The binder covered a small patch on a DUF5648 domain-containing protein, mostly one helix bearing two aromatic rings, two acidic side chains and several polar groups.

Target sequence: MSHSKGQLLRVVKVQDHAYTASQQEFTTWTTSQGYIAERPLGYIFKDQEPGTVPLYTLFNIGAVDHYYTTSEFDRYSFAQNGYTYLGIVGYVYLHSEGIEGAIPVYTSYSPAGRDHFYTEQEEEINRSLTVFGYRDKKLAFHILSA

Starting binder, 71 residues: QENLPMTGEEKRKAEQLLAEVRGKVKELRAKGMDDVLVLKVVQFFQKLMEKYGLPVKFRDQIFRRVLVLMQ

Computed backbone of the complex, before any changes:
Amino acid sequence: MSHSKGQLLRVVKVQDHAYTASQQEFTTWTTSQGYIAERPLGYIFKDQEPGTVPLYTLFNIGAVDHYYTTSEFDRYSFAQNGYTYLGIVGYVYLHSEGIEGAIPVYTSYSPAGRDHFYTEQEEEINRSLTVFGYRDKKLAFHILSA
Amino acid sequence: QENLPMTGEEKRKAEQLLAEVRGKVKELRAKGMDDVLVLKVVQFFQKLMEKYGLPVKFRDQIFRRVLVLMQ
Repeated sequence: MSHSKGQLLRVVKVQDHAYTASQQEFTTWTTSQGYIAERPLGYIFKDQEPGTVPLYTLFNIGAVDHYYTTSEFDRYSFAQNGYTYLGIVGYVYLHSEGIEGAIPVYTSYSPAGRDHFYTEQEEEINRSLTVFGYRDKKLAFHILSA
Repeated sequence: QENLPMTGEEKRKAEQLLAEVRGKVKELRAKGMDDVLVLKVVQFFQKLMEKYGLPVKFRDQIFRRVLVLMQ
């Protein structure tokens, strides 16, 4: 059975970037919580496909920061350090080998903004580091371009 | 999630690490510290990964076994 892909949507509010493949969550954020829509990144799966892993989402109300990870260790570690585990946003790949259309998503972190940022555009992640004071560039996961 | 292959030495170190975690879980429960069990075990696990020199690429697959010990 073919699983439906969903577009990974990004919103921003002051010092927090948030990501979802749920149109309902996106609408709540942009109409009720003051988030501003940005361009979408690409596509993820709403149900697990072979070779994919869960992308976990956590939120720290004190930092006002959404954090996304495929790591079980990070999910539990962040949950002990002020983050609340919110569930699985969708299913993603850890690499692109043998996966048509898989593209990397990079992450960086701003200590000043206490914000985790994610983008599939290498230019955008690099500008976060050189212009906006983010650091710790890492490969986070892979999504589909279409 | 995939389990990456380990060498025999890496497997032995991982098993030693898991034995220490099992002991820590028993100790914490005997002391009535269930409310901080996950916190203490996560911290202890990270120290043990360093102690045994286990590469970070194995962290999640070993940690999944730690989760079983905490249940």

The binder's second helix lay against target Phe73, Ser77 and Gln80, while its third helix met target Ser71, Glu72, Phe73, Asp74 and Tyr76. All structures were computed, and every binding outcome was estimated from them rather than measured.

## Variant 1

Binder Lys40 to Asp and Arg59 to Ala had a strongly detrimental effect on predicted affinity. Lys40 had made no consistent target contact, whereas Arg59 had rested on target Phe73 and formed a salt bridge with Asp74. The variant could not be placed reliably on the target. Losing the arginine was the likelier cause, although the changes were not separated.

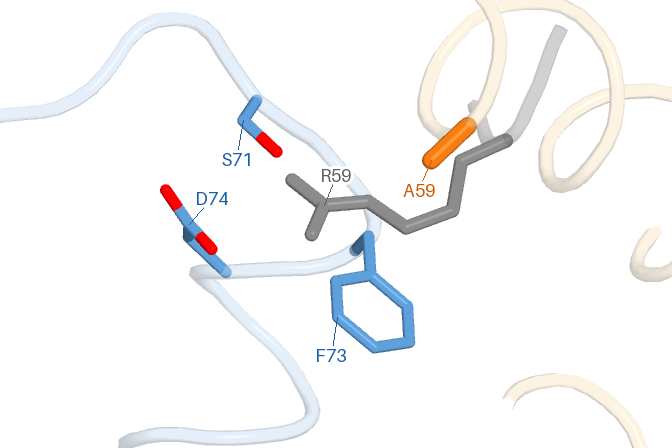
Binder Arg59 to Ala by target Ser71, Phe73 and Asp74, with the old side chain gray, the new one orange and target residues blue. The close-ups each come from a single predicted structure, whose polar contacts are dashed; a bond that most other predictions lack is treated as absent in the text.

## Variant 2

With binder Leu67 to Ile, predicted affinity rose, and this variant became the current lead. Both side chains touched target Tyr76 from the third helix, but binder Met70 now reached that ring too. Isoleucine's different branching may have let the helix settle more snugly.

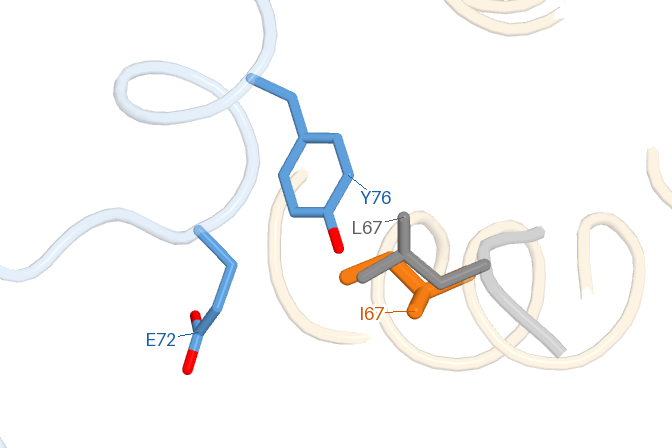
Binder Leu67 to Ile by target Glu72 and Tyr76.

## Variant 3

Binder Leu39 to Ile made the design inferior to the current lead in predicted binding. Either residue lay against target Gln80 from the second helix, so the contacts did not explain the loss. Leucine stayed.

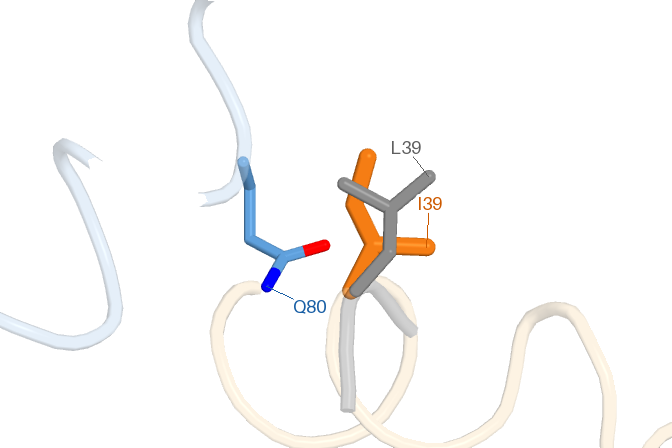
Binder Leu39 to Ile by target Gln80.

## Variant 4

Under binder Arg59 to Leu and Asp60 to Met, the modelled interface became far weaker, and both were discarded. Asp60 had hydrogen-bonded to target Ser71 and the backbone of Glu72 and Phe73, next to the Arg59 salt bridge. No dependable complex emerged, plausibly because hydrophobic side chains could not replace those polar links.

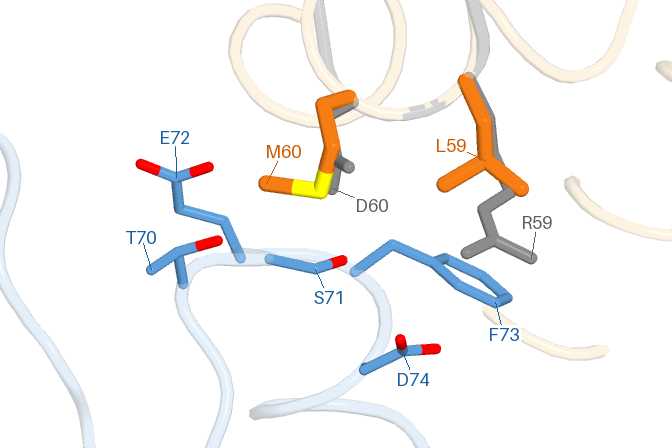
Binder Arg59 to Leu and Asp60 to Met, overlaid on the earlier pose by target Thr70 through Asp74.

## Variant 5

Next came binder Met70 to Val, and expected affinity worsened. The shorter valine no longer held target Tyr76, suggesting that reach mattered here. Binder Arg64 also lost its salt bridge to target Glu72, and binder Gln1 left target Val53. New hydrogen bonds from binder Arg59 and Gln71, to target Ser71 and Tyr76 respectively, apparently did not compensate. Methionine stayed.

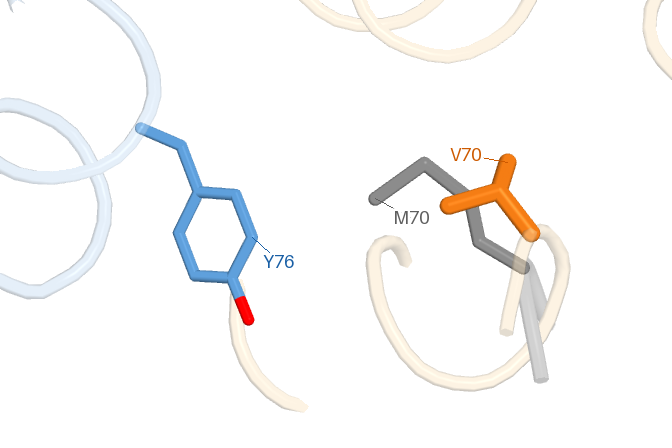
Binder Met70 to Val by target Tyr76.

## Variant 6

The computed effect of binder Leu39 to Phe and Asp60 to Ala on affinity was severely detrimental, so neither was kept. No trustworthy bound arrangement remained. Alanine could not supply aspartate's hydrogen bonds, though a bulkier residue beside target Gln80 may also have contributed.

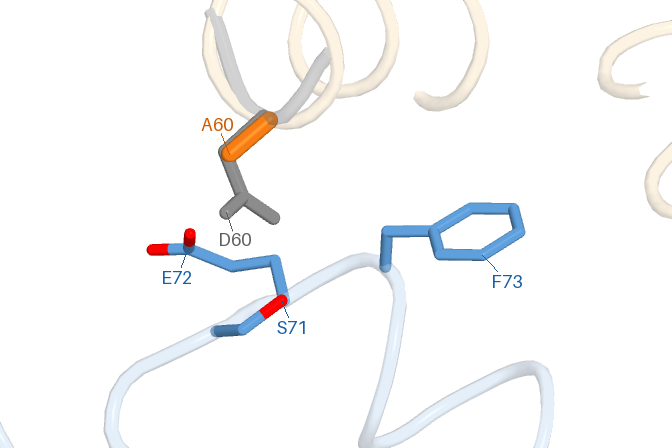
Binder Asp60 to Ala, overlaid on the earlier pose by target Ser71, Glu72 and Phe73.

## Variant 7

With binder Asp60 to Thr alone, predicted affinity fell sharply, and the binder's placement became uncertain. Carboxylates are good partners for the exposed backbone amides at the start of a helix, where target Glu72 and Phe73 sat. Threonine's neutral hydroxyl probably could not fill that role, and aspartate was retained.

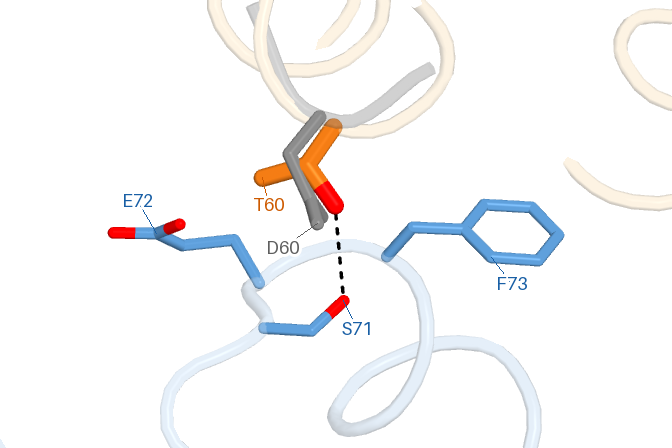
Binder Asp60 to Thr by target Ser71, Glu72 and Phe73.

## Variant 8

In predicted binding, binder Leu39 to Met and Phe63 to Tyr left the design far inferior to the current lead. Leu39 had touched target Gln80, and Phe63 had nestled among target Glu72, Phe73 and Tyr76. The variant found no reliable position. An added hydroxyl may have fitted poorly there, but neither change was tested alone.

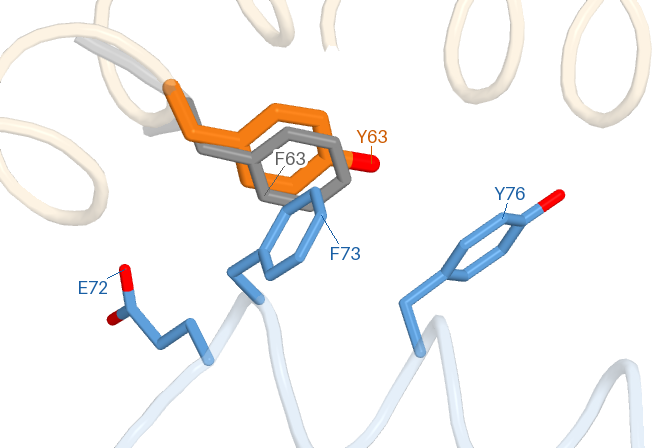
Binder Phe63 to Tyr by target Glu72, Phe73 and Tyr76.

## Variant 9

Under binder Leu39 to Lys and Met70 to Phe, the modelled interface became stronger, and both entered the current lead. Lys39 kept the contact with target Gln80, Phe70 kept that with target Tyr76, and binder Ile67 now also touched target Glu72. Ring-against-ring packing or a more polar neighbour for the glutamine could have helped, and the credit could not be assigned.

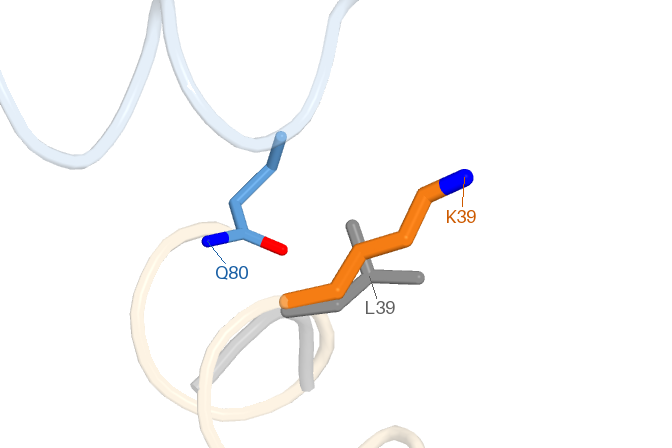
Binder Leu39 to Lys by target Gln80.

## Variant 10

Binder Arg64 to Leu followed, and expected affinity worsened greatly. Leucine still leaned on target Glu72 but could not form the salt bridge, so charge pairing seemed to matter beyond simple contact. Binder Asp60 no longer sat near the like charge of that glutamate, yet any relief was insufficient. Arginine stayed.

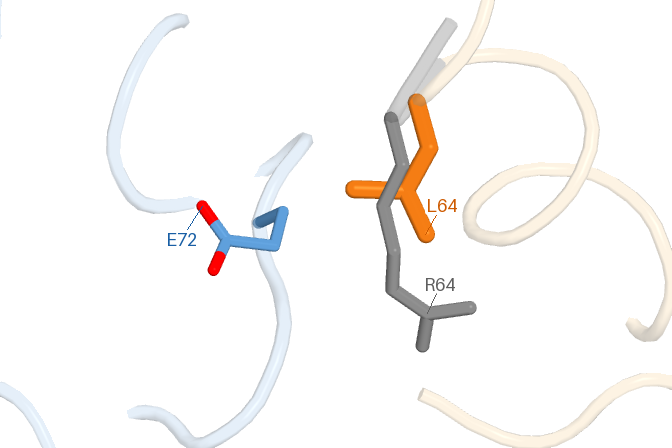
Binder Arg64 to Leu by target Glu72.

## Variant 11

Binder Asp60 to Glu had a strongly detrimental effect on computed affinity and was dropped. Glutamate preserved the hydrogen bonds and added contact with target Glu72, while binder Val38 reached target Tyr76. However, binder Val42 left target Phe73, and binder Arg59 lost its bridge to target Asp74. The extra methylene probably nudged the binder out of register.

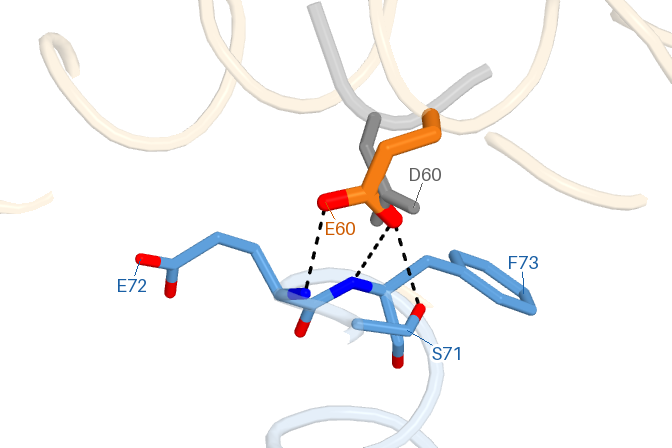
Binder Asp60 to Glu by target Ser71, Glu72 and Phe73.

## Variant 12

With binder Lys39 to Ser and Arg64 to Leu, predicted affinity fell, and the current lead stood. The salt bridge to target Glu72 vanished again. Ser39 still touched target Gln80, though binder Val38 no longer did. The loss was milder than with Arg64 to Leu alone, which the contacts did not explain.

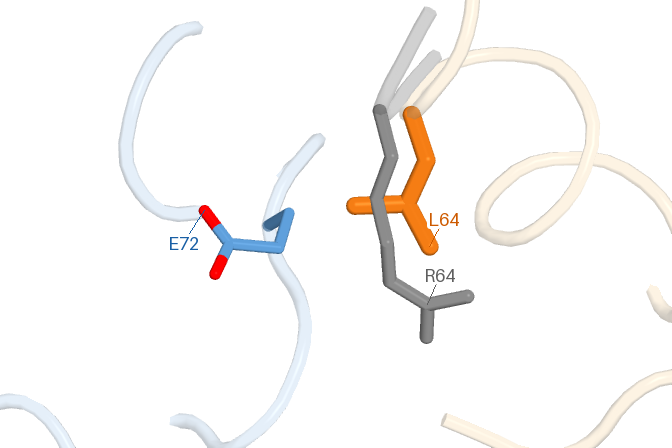
Binder Arg64 to Leu by target Glu72.

## Variant 13

Binder Phe63 to Val made the design far inferior to the current lead in modelled binding. The ring had spanned target Glu72, Phe73 and Tyr76, and without it no convincing complex formed. Valine was presumably too small to fill that space.

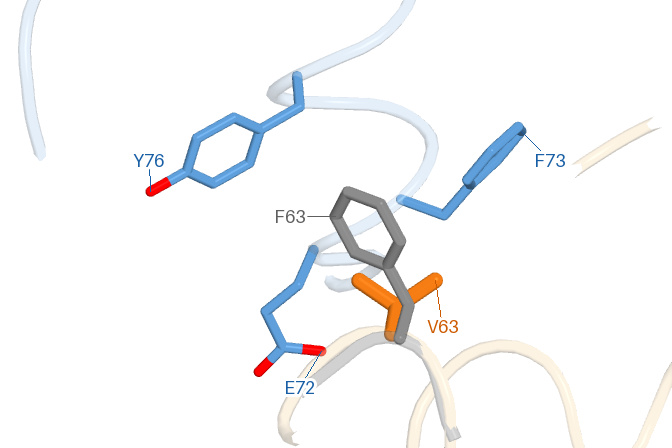
Binder Phe63 to Val, overlaid on the earlier pose by target Glu72, Phe73 and Tyr76.

## Variant 14

Under binder Val42 to Ile and Val68 to Pro, the predicted interface became stronger, and both joined the current lead. Ile42 retained target Phe73 and Ser77 and, being one carbon larger, also reached Tyr76. Position 68 made no lasting target contact before or after. The added packing was the simpler explanation, although proline could have reshaped the end of the third helix.

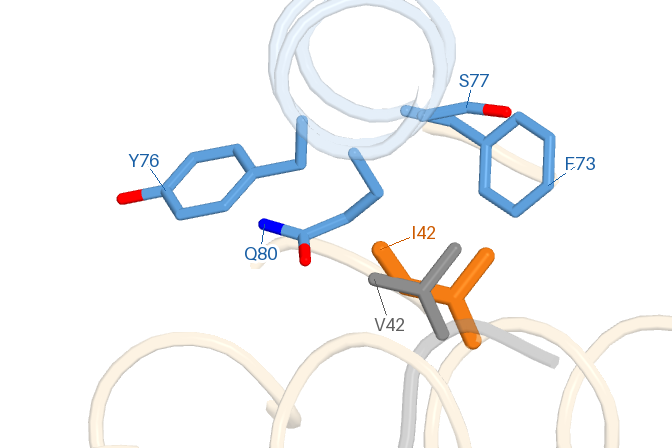
Binder Val42 to Ile by target Phe73, Tyr76, Ser77 and Gln80.

## Variant 15

Next came binder Lys39 to Leu and Phe70 to Gln. Expected affinity worsened greatly, and neither was kept. Leu39 still met target Gln80, and binder Arg59 gained a hydrogen bond to target Ser71, but Gln70 lost hold of target Tyr76. That loss echoed valine at this position and was a plausible, though not isolated, cause.

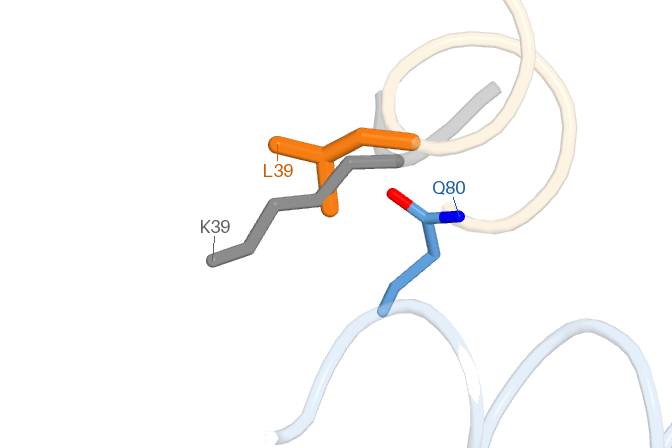
Binder Lys39 to Leu by target Gln80.

## Variant 16

The predicted effect of binder Phe63 to Met and Phe70 to Asn on affinity was severely detrimental, and both were rejected. The two rings had pressed against target Tyr76, with Phe63 also covering target Glu72 and Phe73. The variant could not be positioned reliably, probably because too much aromatic packing was gone.

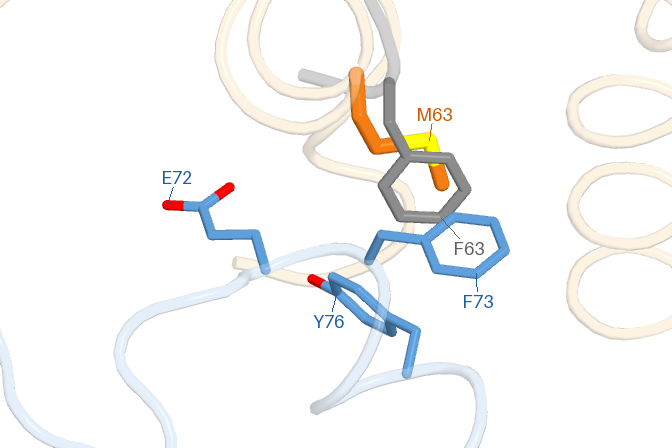
Binder Phe63 to Met by target Glu72, Phe73 and Tyr76.

## What the target favored

Variant 14 was the best overall, far ahead of the start in predicted binding and with a confidently modelled interface. It carried Leu39 to Lys, Val42 to Ile, Leu67 to Ile, Val68 to Pro and Met70 to Phe.

Final binder: QENLPMTGEEKRKAEQLLAEVRGKVKELRAKGMDDVLVKKVIQFFQKLMEKYGLPVKFRDQIFRRVIPLFQ

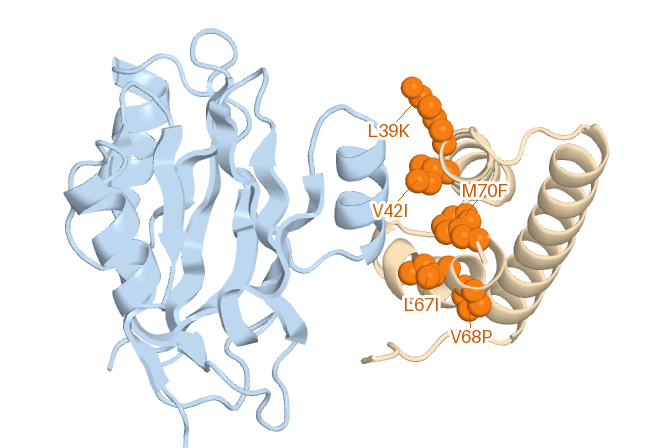
The final complex, with the target pale blue, the binder pale orange and side chains differing from the start as orange spheres.

The predictions favored hydrophobic cover for target Phe73 and Tyr76, supplied by binder Phe45, Phe63 and Phe70 together with Ile42 and Ile67. They also favored precise polar anchors: binder Asp60 at the start of the target helix, and binder Arg59 and Arg64 opposite target Asp74 and Glu72. Binder position 39 reached target Gln80 with several side chains, and lysine's own contribution remained unresolved.

The predictions argued against replacing binder Asp60, even with glutamate, and against shrinking Phe63, removing the charge at 64 or putting a short or polar residue at 70. Replacing Arg59 or adding a hydroxyl to Phe63 also looked unfavorable, though these were only tried alongside other changes.